# Mutations in a minibinder against an ArnR1-like protein

The target is an ArnR1-like winged helix-turn-helix domain-containing protein from Archaeoglobales.

Target sequence: MPRKKEGLFDYLDEANVWILKNLKNKKLIYTELMKNSLVSSGAFSTRINQLINLRLVKVEYDQEKRRPFYSLTDTGKRILELLEEIERVHRKVGLGEYRELKEMEKDLKDIM

Starting minibinder sequence: SNLTPEQRLNKQIIAFFTANLIALAQVLATAQKLVRESSSGRKRRRAKKEMRKVRADMARIRRKIGELQ

Predicted complex (target, then binder):
Amino acid sequence: MPRKKEGLFDYLDEANVWILKNLKNKKLIYTELMKNSLVSSGAFSTRINQLINLRLVKVEYDQEKRRPFYSLTDTGKRILELLEEIERVHRKVGLGEYRELKEMEKDLKDIM
Amino acid sequence: SNLTPEQRLNKQIIAFFTANLIALAQVLATAQKLVRESSSGRKRRRAKKEMRKVRADMARIRRKIGELQ
């Protein structure tokens, strides 16, 4: 039975999120975006087409530079903002601003 | 599934925020334990300060979930 992808969940992995992050507040030509990706050139081609098909990334011709450029759509910008908030809280819990609670627990161990 | 791509995105994002809430609840429980068990007034005050930060983050996340529904 062939597998099919039915939702965006299959597309929001680390590599695709990194591609979206590279387009934050800017536009890039294909080779610039590919060079900064976490994957091979073949895998990058597949991933960028997935993101375009999901309408998170768009391609527009820049008349001044005479090249097509990749950038985030409005939906792509919104999704990235939500993902960044999720990551910020994750870091707070695991690594960051709740550190004082960890230090108080550690202090008991250090006395011994 | 009959869900639009936007609806699927929202459901996935809500699931990520829900995981955030579960983790924050665990932090809150730790802080509550420290308030109950610490003999140091300074340590109790610091734990209470962290509890306020955790509750503020949880409230913000609940608002984001509400906006997605």

All structures and binding effects described here are computed predictions, with none measured experimentally.

## Round 1: L9K and A47K

With L9K and A47K, the minibinder is expected to be a much weaker binder than the starting design. Leu9, on its first helix, packs against target Leu8, Leu12, Leu56 and Ile79, while Ala47, on its second, only grazes target Leu101 and Met104. The variant has no reliable bound structure. Placing charge in a hydrophobic cluster is a plausible cause, although the two lysines cannot be judged separately.

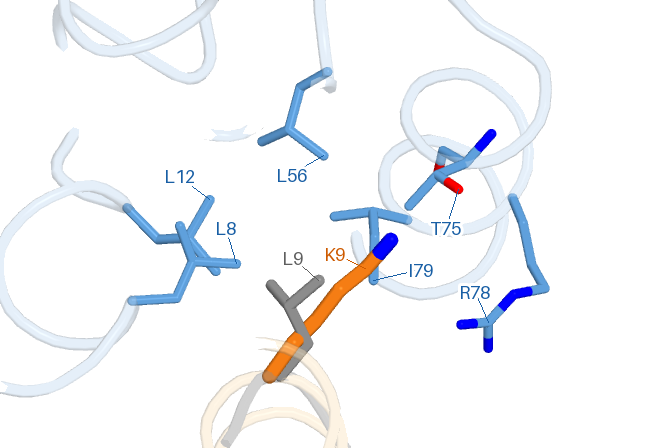
L9K overlaid on the earlier pose near target Leu8, Leu12, Leu56 and Ile79, with the old side chain gray, the new one orange and target residues blue. Here and below, any dashes link polar atoms that lie close in one sampled model; the text counts only contacts that most of the models share.

## Round 2: F17M and I61M

Combining F17M and I61M is expected to give a weaker binder. On the first helix, Met17 keeps the phenylalanine's contacts with target Leu82 and Ile86 but loses Glu85. On the second, Met61 reaches Glu85 while retaining Val89. Among other shifts, binder Gln12 loses its hydrogen bond to the backbone of target Phe9. Flexible methionines may fill this surface less well than a rigid ring and a branched side chain.

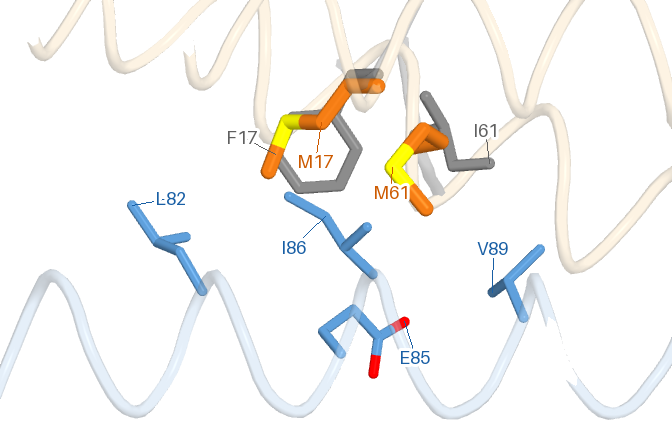
F17M and I61M beside target Leu82, Glu85, Ile86 and Val89.

## Round 3: N20Q and R46V

A much weaker binder is expected from N20Q with R46V. In the starting design, first-helix Asn20 rests on target Val89, and second-helix Arg46 forms a salt bridge with target Glu100. The variant cannot be placed with confidence. Valine cannot supply that charge pairing, and the longer glutamine may crowd its site, so either could be responsible.

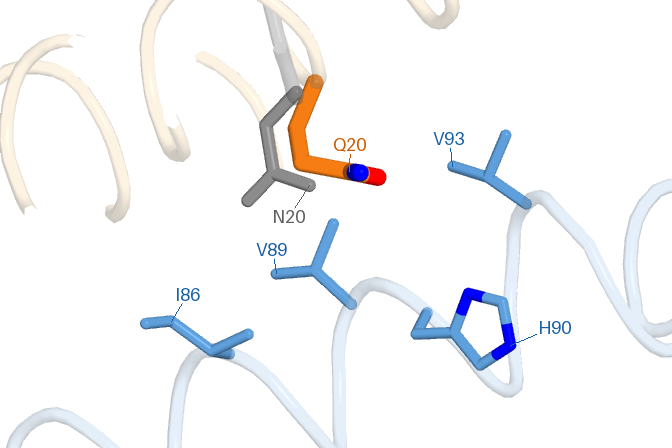
N20Q near target Ile86, Val89, His90 and Val93.

## Round 4: A31F and I61Y

The variant carrying A31F and I61Y is also expected to be a much weaker binder. Binder Ala31, on the first helix, lies against target Leu101, and binder Ile61 against target Val89. Both become bulky aromatics, and the predicted binding mode turns uncertain. Sites already touching the target may have little room for a ring.

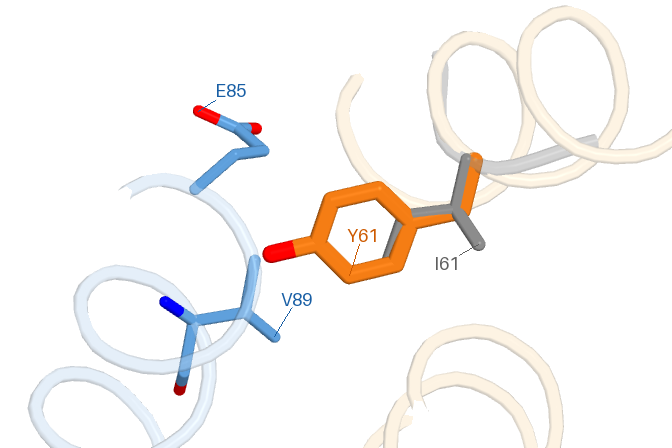
I61Y overlaid on the earlier pose beside target Glu85 and Val89.

## Round 5: R8H and L9R

R8H and L9R together yield what is expected to be a much weaker binder. Early in the first helix, Arg8 makes only marginal contact with target Leu8, whereas Leu9 occupies the neighboring hydrophobic cluster. No dependable complex emerges. As in round 1, the likelier explanation is a charge at position 9, among side chains that cannot compensate for its loss of water.

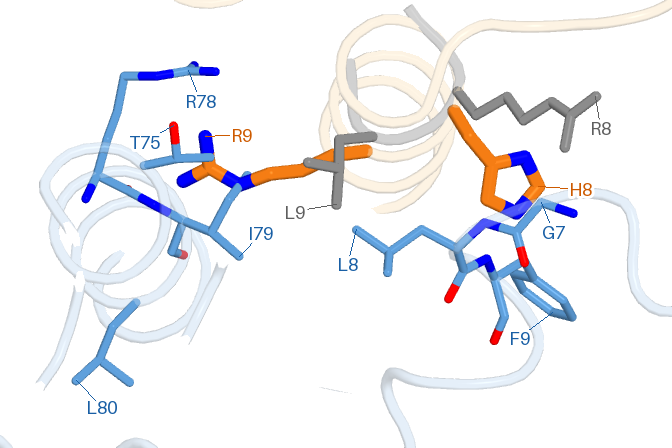
L9R and R8H overlaid on the earlier pose near target Leu8, Phe9, Arg78 and Ile79.

## Round 6: F16L and F17W

After F16L and F17W, the design is expected to be a much weaker binder. These adjacent first-helix phenylalanines cover one stretch of target helix: Phe16 packs against Leu83 and Ile86, and Phe17 against Leu82, Glu85 and Ile86. Both replacements are hydrophobic, yet the pose becomes unreliable. Shrinking one side chain and enlarging the other probably spoils the fit.

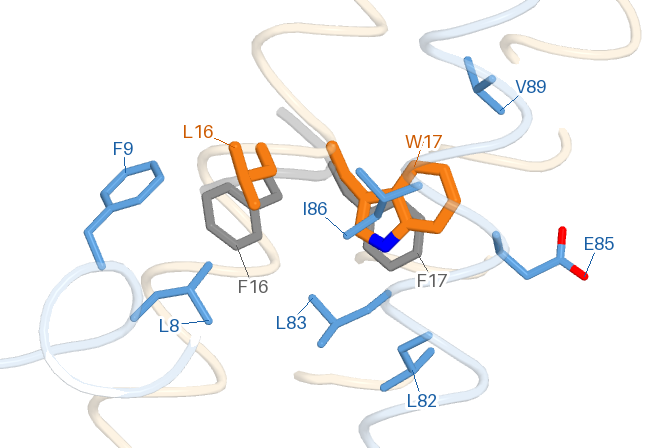
F16L and F17W near target Leu82, Leu83, Glu85 and Ile86.

## Round 7: I13L and A23N

Pairing I13L with A23N is expected to make a much weaker binder, with no well-defined complex. On the first helix, Ile13 meets target Leu82, Leu83 and Ile86, and Ala23 meets target Val93. Leucine branches differently from isoleucine, while asparagine brings a larger, polar group to a nonpolar contact. Either could disturb close packing.

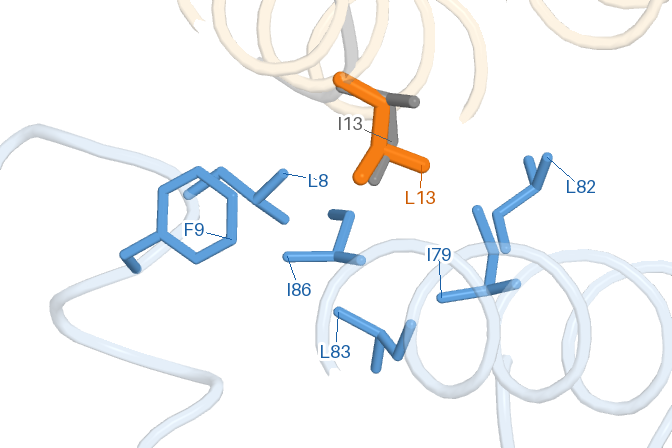
I13L among target Ile79, Leu82, Leu83 and Ile86.

## Round 8: R8Y and A15M

With R8Y and A15M, the design is expected to be a stronger binder, and both mutations are carried forward in the best design so far. Tyr8 packs against target Leu8, which the arginine only brushed. First-helix position 15 has no persistent target contact here as either alanine or methionine. Elsewhere, binder Leu9 gains contact with target Leu54, Asn20 with target Ile86, and Glu37 with target Leu108. An aromatic face covering a leucine plausibly helps, but its share is not isolated.

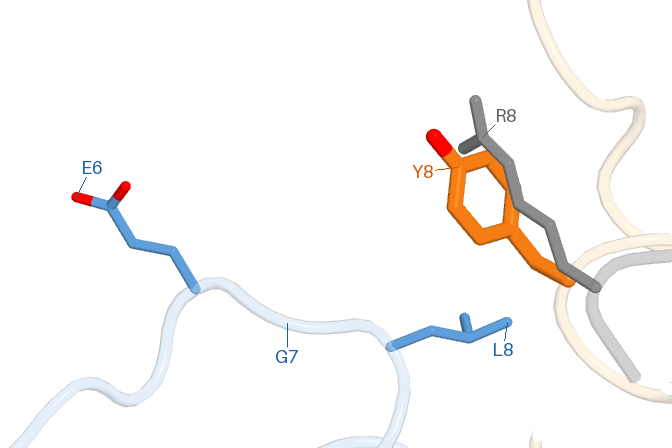
R8Y beside target Glu6, Gly7 and Leu8.

## Round 9: L34K and I61L

Relative to this new best design so far, the L34K and I61L variant is expected to be a much weaker binder. Leu34, late in the first helix, packs against target Leu101, Met104, Glu105 and Leu108, and binder Ile61 against target Val89. The bound arrangement is now uncertain. Lysine seems poorly suited to the largely hydrophobic site at position 34, despite the nearby glutamate, though the altered branching at 61 may also matter.

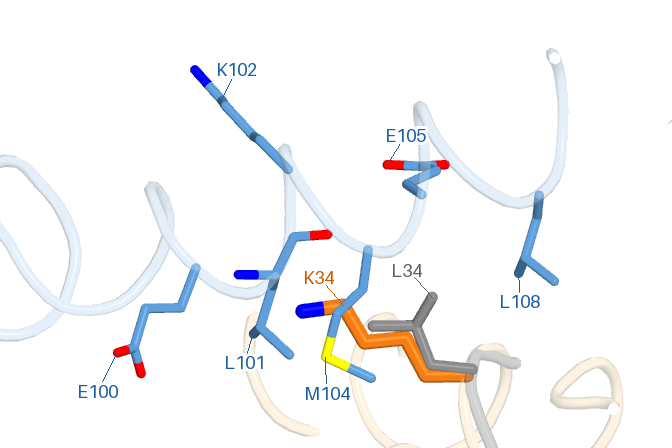
L34K overlaid on the earlier pose near target Leu101, Met104, Glu105 and Leu108.

## Round 10: L9E and Q12A

Introducing L9E and Q12A is expected to produce a much weaker binder that lacks a reliable pose. Binder Leu9 had been packing against target Leu12, Leu54 and Leu56. One turn along, Gln12 had touched target Leu8 and Phe9 and hydrogen-bonded to the Phe9 backbone, which an alanine side chain cannot do. Together with rounds 1 and 5, this suggests that position 9 disfavors charge of either sign.

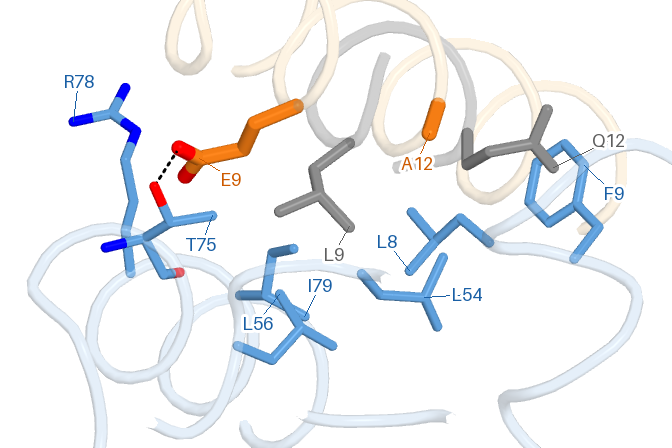
L9E and Q12A near target Leu8, Phe9, Leu54 and Leu56.

## Round 11: F17L and R44I

The F17L and R44I variant is expected to be a much weaker binder, and its placement on the target is unresolved. Binder Phe17 spans target Leu82, Glu85 and Ile86, while second-helix Arg44 scarcely reaches target Met104. The loss of the ring is thus the likelier cause. The methionine and tryptophan variants also fit the idea that phenylalanine's particular shape matters here.

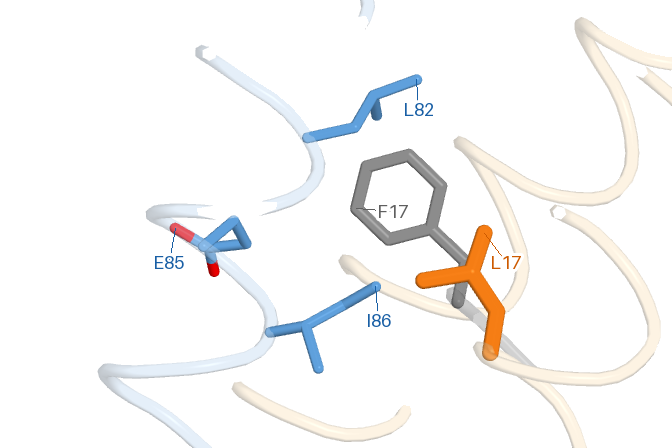
F17L beside target Leu82, Glu85 and Ile86.

## Round 12: F17R and N20G

From F17R and N20G, a much weaker binder is again expected, without a trustworthy complex. Arginine at binder position 17 could in principle pair with target Glu85, but it also brings charge to Leu82 and Ile86. Glycine removes the side chain that rested on target Ile86 and Val89, and may destabilize the first helix.

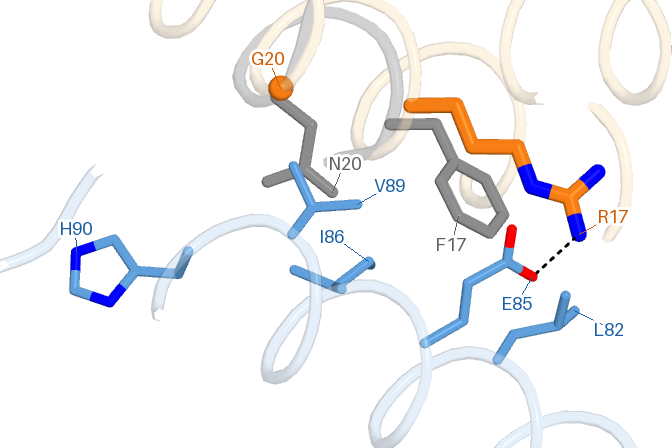
F17R and N20G near target Leu82, Glu85, Ile86 and Val89.

## Round 13: E37R and E50I

E37R with E50I is expected to give a stronger binder, and both join R8Y and A15M in the best design so far. At the end of the first helix, Arg37 keeps the glutamate's contact with target Leu108. On the second helix, Glu50 only skimmed target Glu97, whereas Ile50 packs against Glu97 and Leu101. Binder Lys53 gains a salt bridge with Glu97, although binder Leu34 loses contact with target Glu105. Removing negative charge near an acidic surface while adding nonpolar packing probably explains the gain.

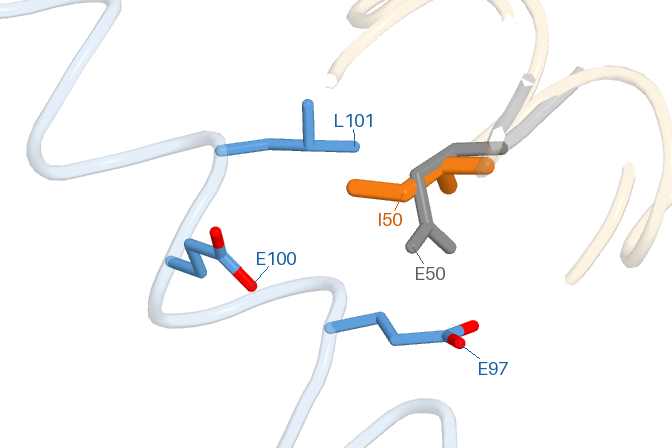
E50I beside target Glu97, Glu100 and Leu101.

## Round 14: A31V and I50K

Against the updated best design so far, A31V plus I50K is expected to be a much weaker binder, with no settled pose. Binder Ala31 and Ile50 both touch target Leu101. Lysine might complement the nearby glutamates, but it gives up isoleucine's compact nonpolar shape. Valine at 31 may crowd the leucine, as phenylalanine may in round 4.

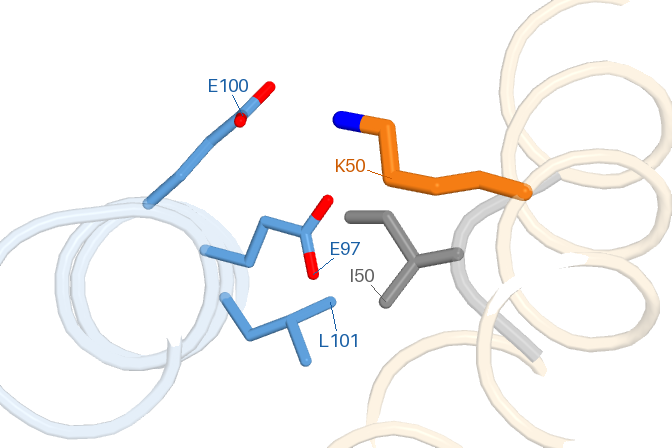
I50K overlaid on the earlier pose near target Glu97, Glu100 and Leu101.

## Round 15: N20M and T30I

The first-helix mutations N20M and T30I are expected to make a much weaker binder. Met20 adds target Glu85 to its contacts with Ile86 and Val89, and Ile30 adds target Tyr98 and Lys102 to Leu101 and Glu105. However, binder Tyr8 loses target Leu8, binder Leu9 and Gln12 lose target Leu12, and binder Arg60 approaches the like-charged target Arg88. The larger side chains may shift the helix, gaining local contact at the expense of its N-terminal end.

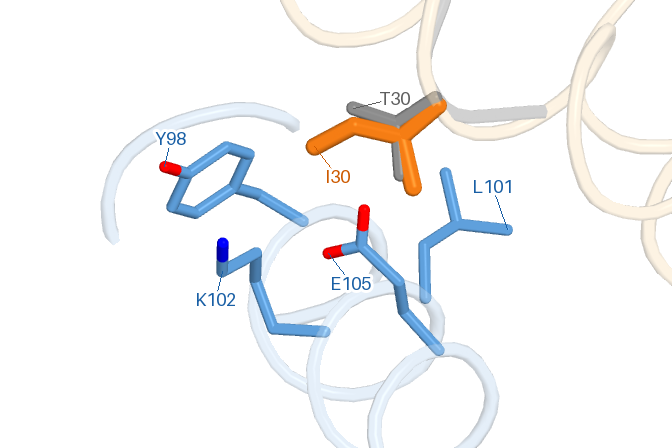
T30I, with the old binder overlaid on the new pose, near target Tyr98, Leu101, Lys102 and Glu105.

## Round 16: L24N and I50V

With L24N and I50V, the design is expected to be a much weaker binder and is no longer placed reliably. First-helix Leu24 had packed against target Val89, and binder Ile50 against target Glu97 and Leu101. Asparagine makes the former site polar and valine shortens the reach at the latter, so both plausibly erode hydrophobic contact.

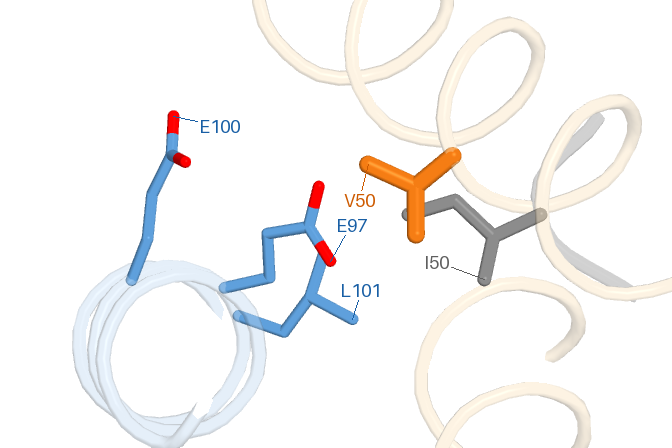
I50V near target Glu97, Glu100 and Leu101.

## Round 17: R37N and K64I

The R37N and K64I variant is expected to be about as strong a binder as the best design so far, and is not carried forward. Binder Asn37 still packs against target Leu108. Late in the second helix, Lys64 lightly touches target Leu82 and Glu85, and Ile64 grazes only Leu82. Both positions appear tolerant, which hints that E50I matters more than E37R in round 13.

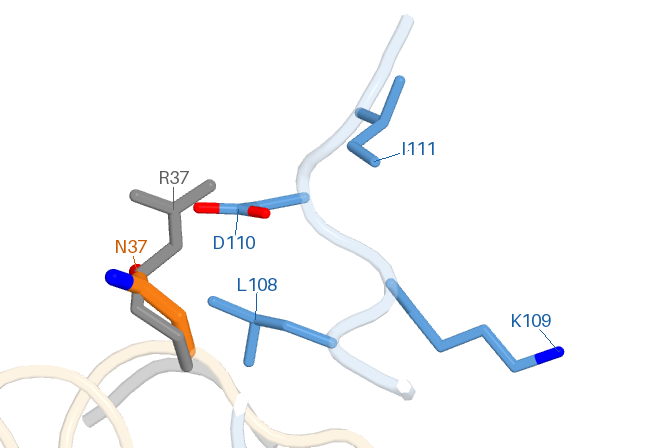
R37N near target Leu108, Lys109, Asp110 and Ile111.

## Round 18: V27F and S38A

A much weaker binder is expected when V27F accompanies S38A. On the first helix, Phe27 keeps the valine's contacts with target Val93 and Tyr98 and adds Leu101 and Lys102. In the binder's loop, Ala38 loses the serine's faint contact with target Leu108. Farther away, binder Gln12 loses target Leu12 and binder Met15 loses target Phe9, which it touches in the best design so far. As in round 15, added bulk may unseat the helix's N-terminal end.

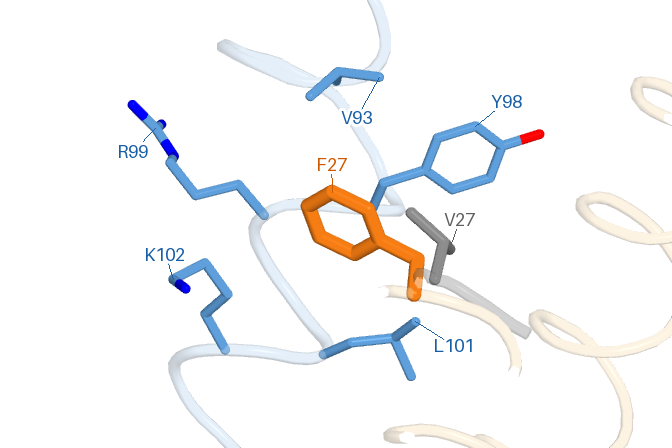
V27F near target Val93, Tyr98, Leu101 and Lys102.

## The final design

The best design overall comes from round 13 and carries R8Y, A15M, E37R and E50I. It has a confidently predicted interface and is expected to be a much stronger binder than the starting design.

Final sequence: SNLTPEQYLNKQIIMFFTANLIALAQVLATAQKLVRRSSSGRKRRRAKKIMRKVRADMARIRRKIGELQ

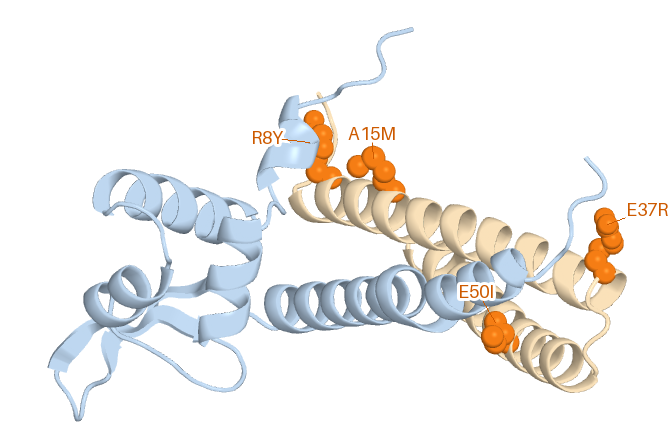
The final complex, with the target pale blue, the binder pale orange and side chains that differ from the start as orange spheres.

## What this target wants from a binder

The predictions favor a long, closely fitted, mostly hydrophobic face on the binder's first helix. Because every mutation comes paired with another, individual preferences remain inferences.

At the N-terminal end, the favored residues are an aromatic at position 8 against target Leu8, leucine at 9 among target Leu12, Leu54 and Leu56, and glutamine at 12 to hydrogen-bond with the target backbone. Binder Ile13, Phe16 and Phe17 then cover the patch formed by target Leu82, Leu83 and Ile86. Farther along, modest side chains at 20, 23, 27, 30 and 31, together with Leu24 and Leu34, follow the target from Val89 to Leu108.

On the second helix, the predictions favor isoleucine at 50 against target Leu101 and at 61 against target Val89. Salt bridges flank this packing: binder Lys33, Lys43, Arg46, Lys53 and Arg60 pair with target Glu105, Asp107, Glu100, Glu97 and Glu85, respectively, and binder Asp57 with target Lys92. Positions 37 and 64 appear more permissive.

The changes to avoid, on these predictions, are charge at 9, 34 or 50, replacement of Phe17, polar residues at 23 or 24, and extra bulk at 20, 27, 30 or 31. Additional local contacts appear to be of little value when they cost the packing at the start of the first helix.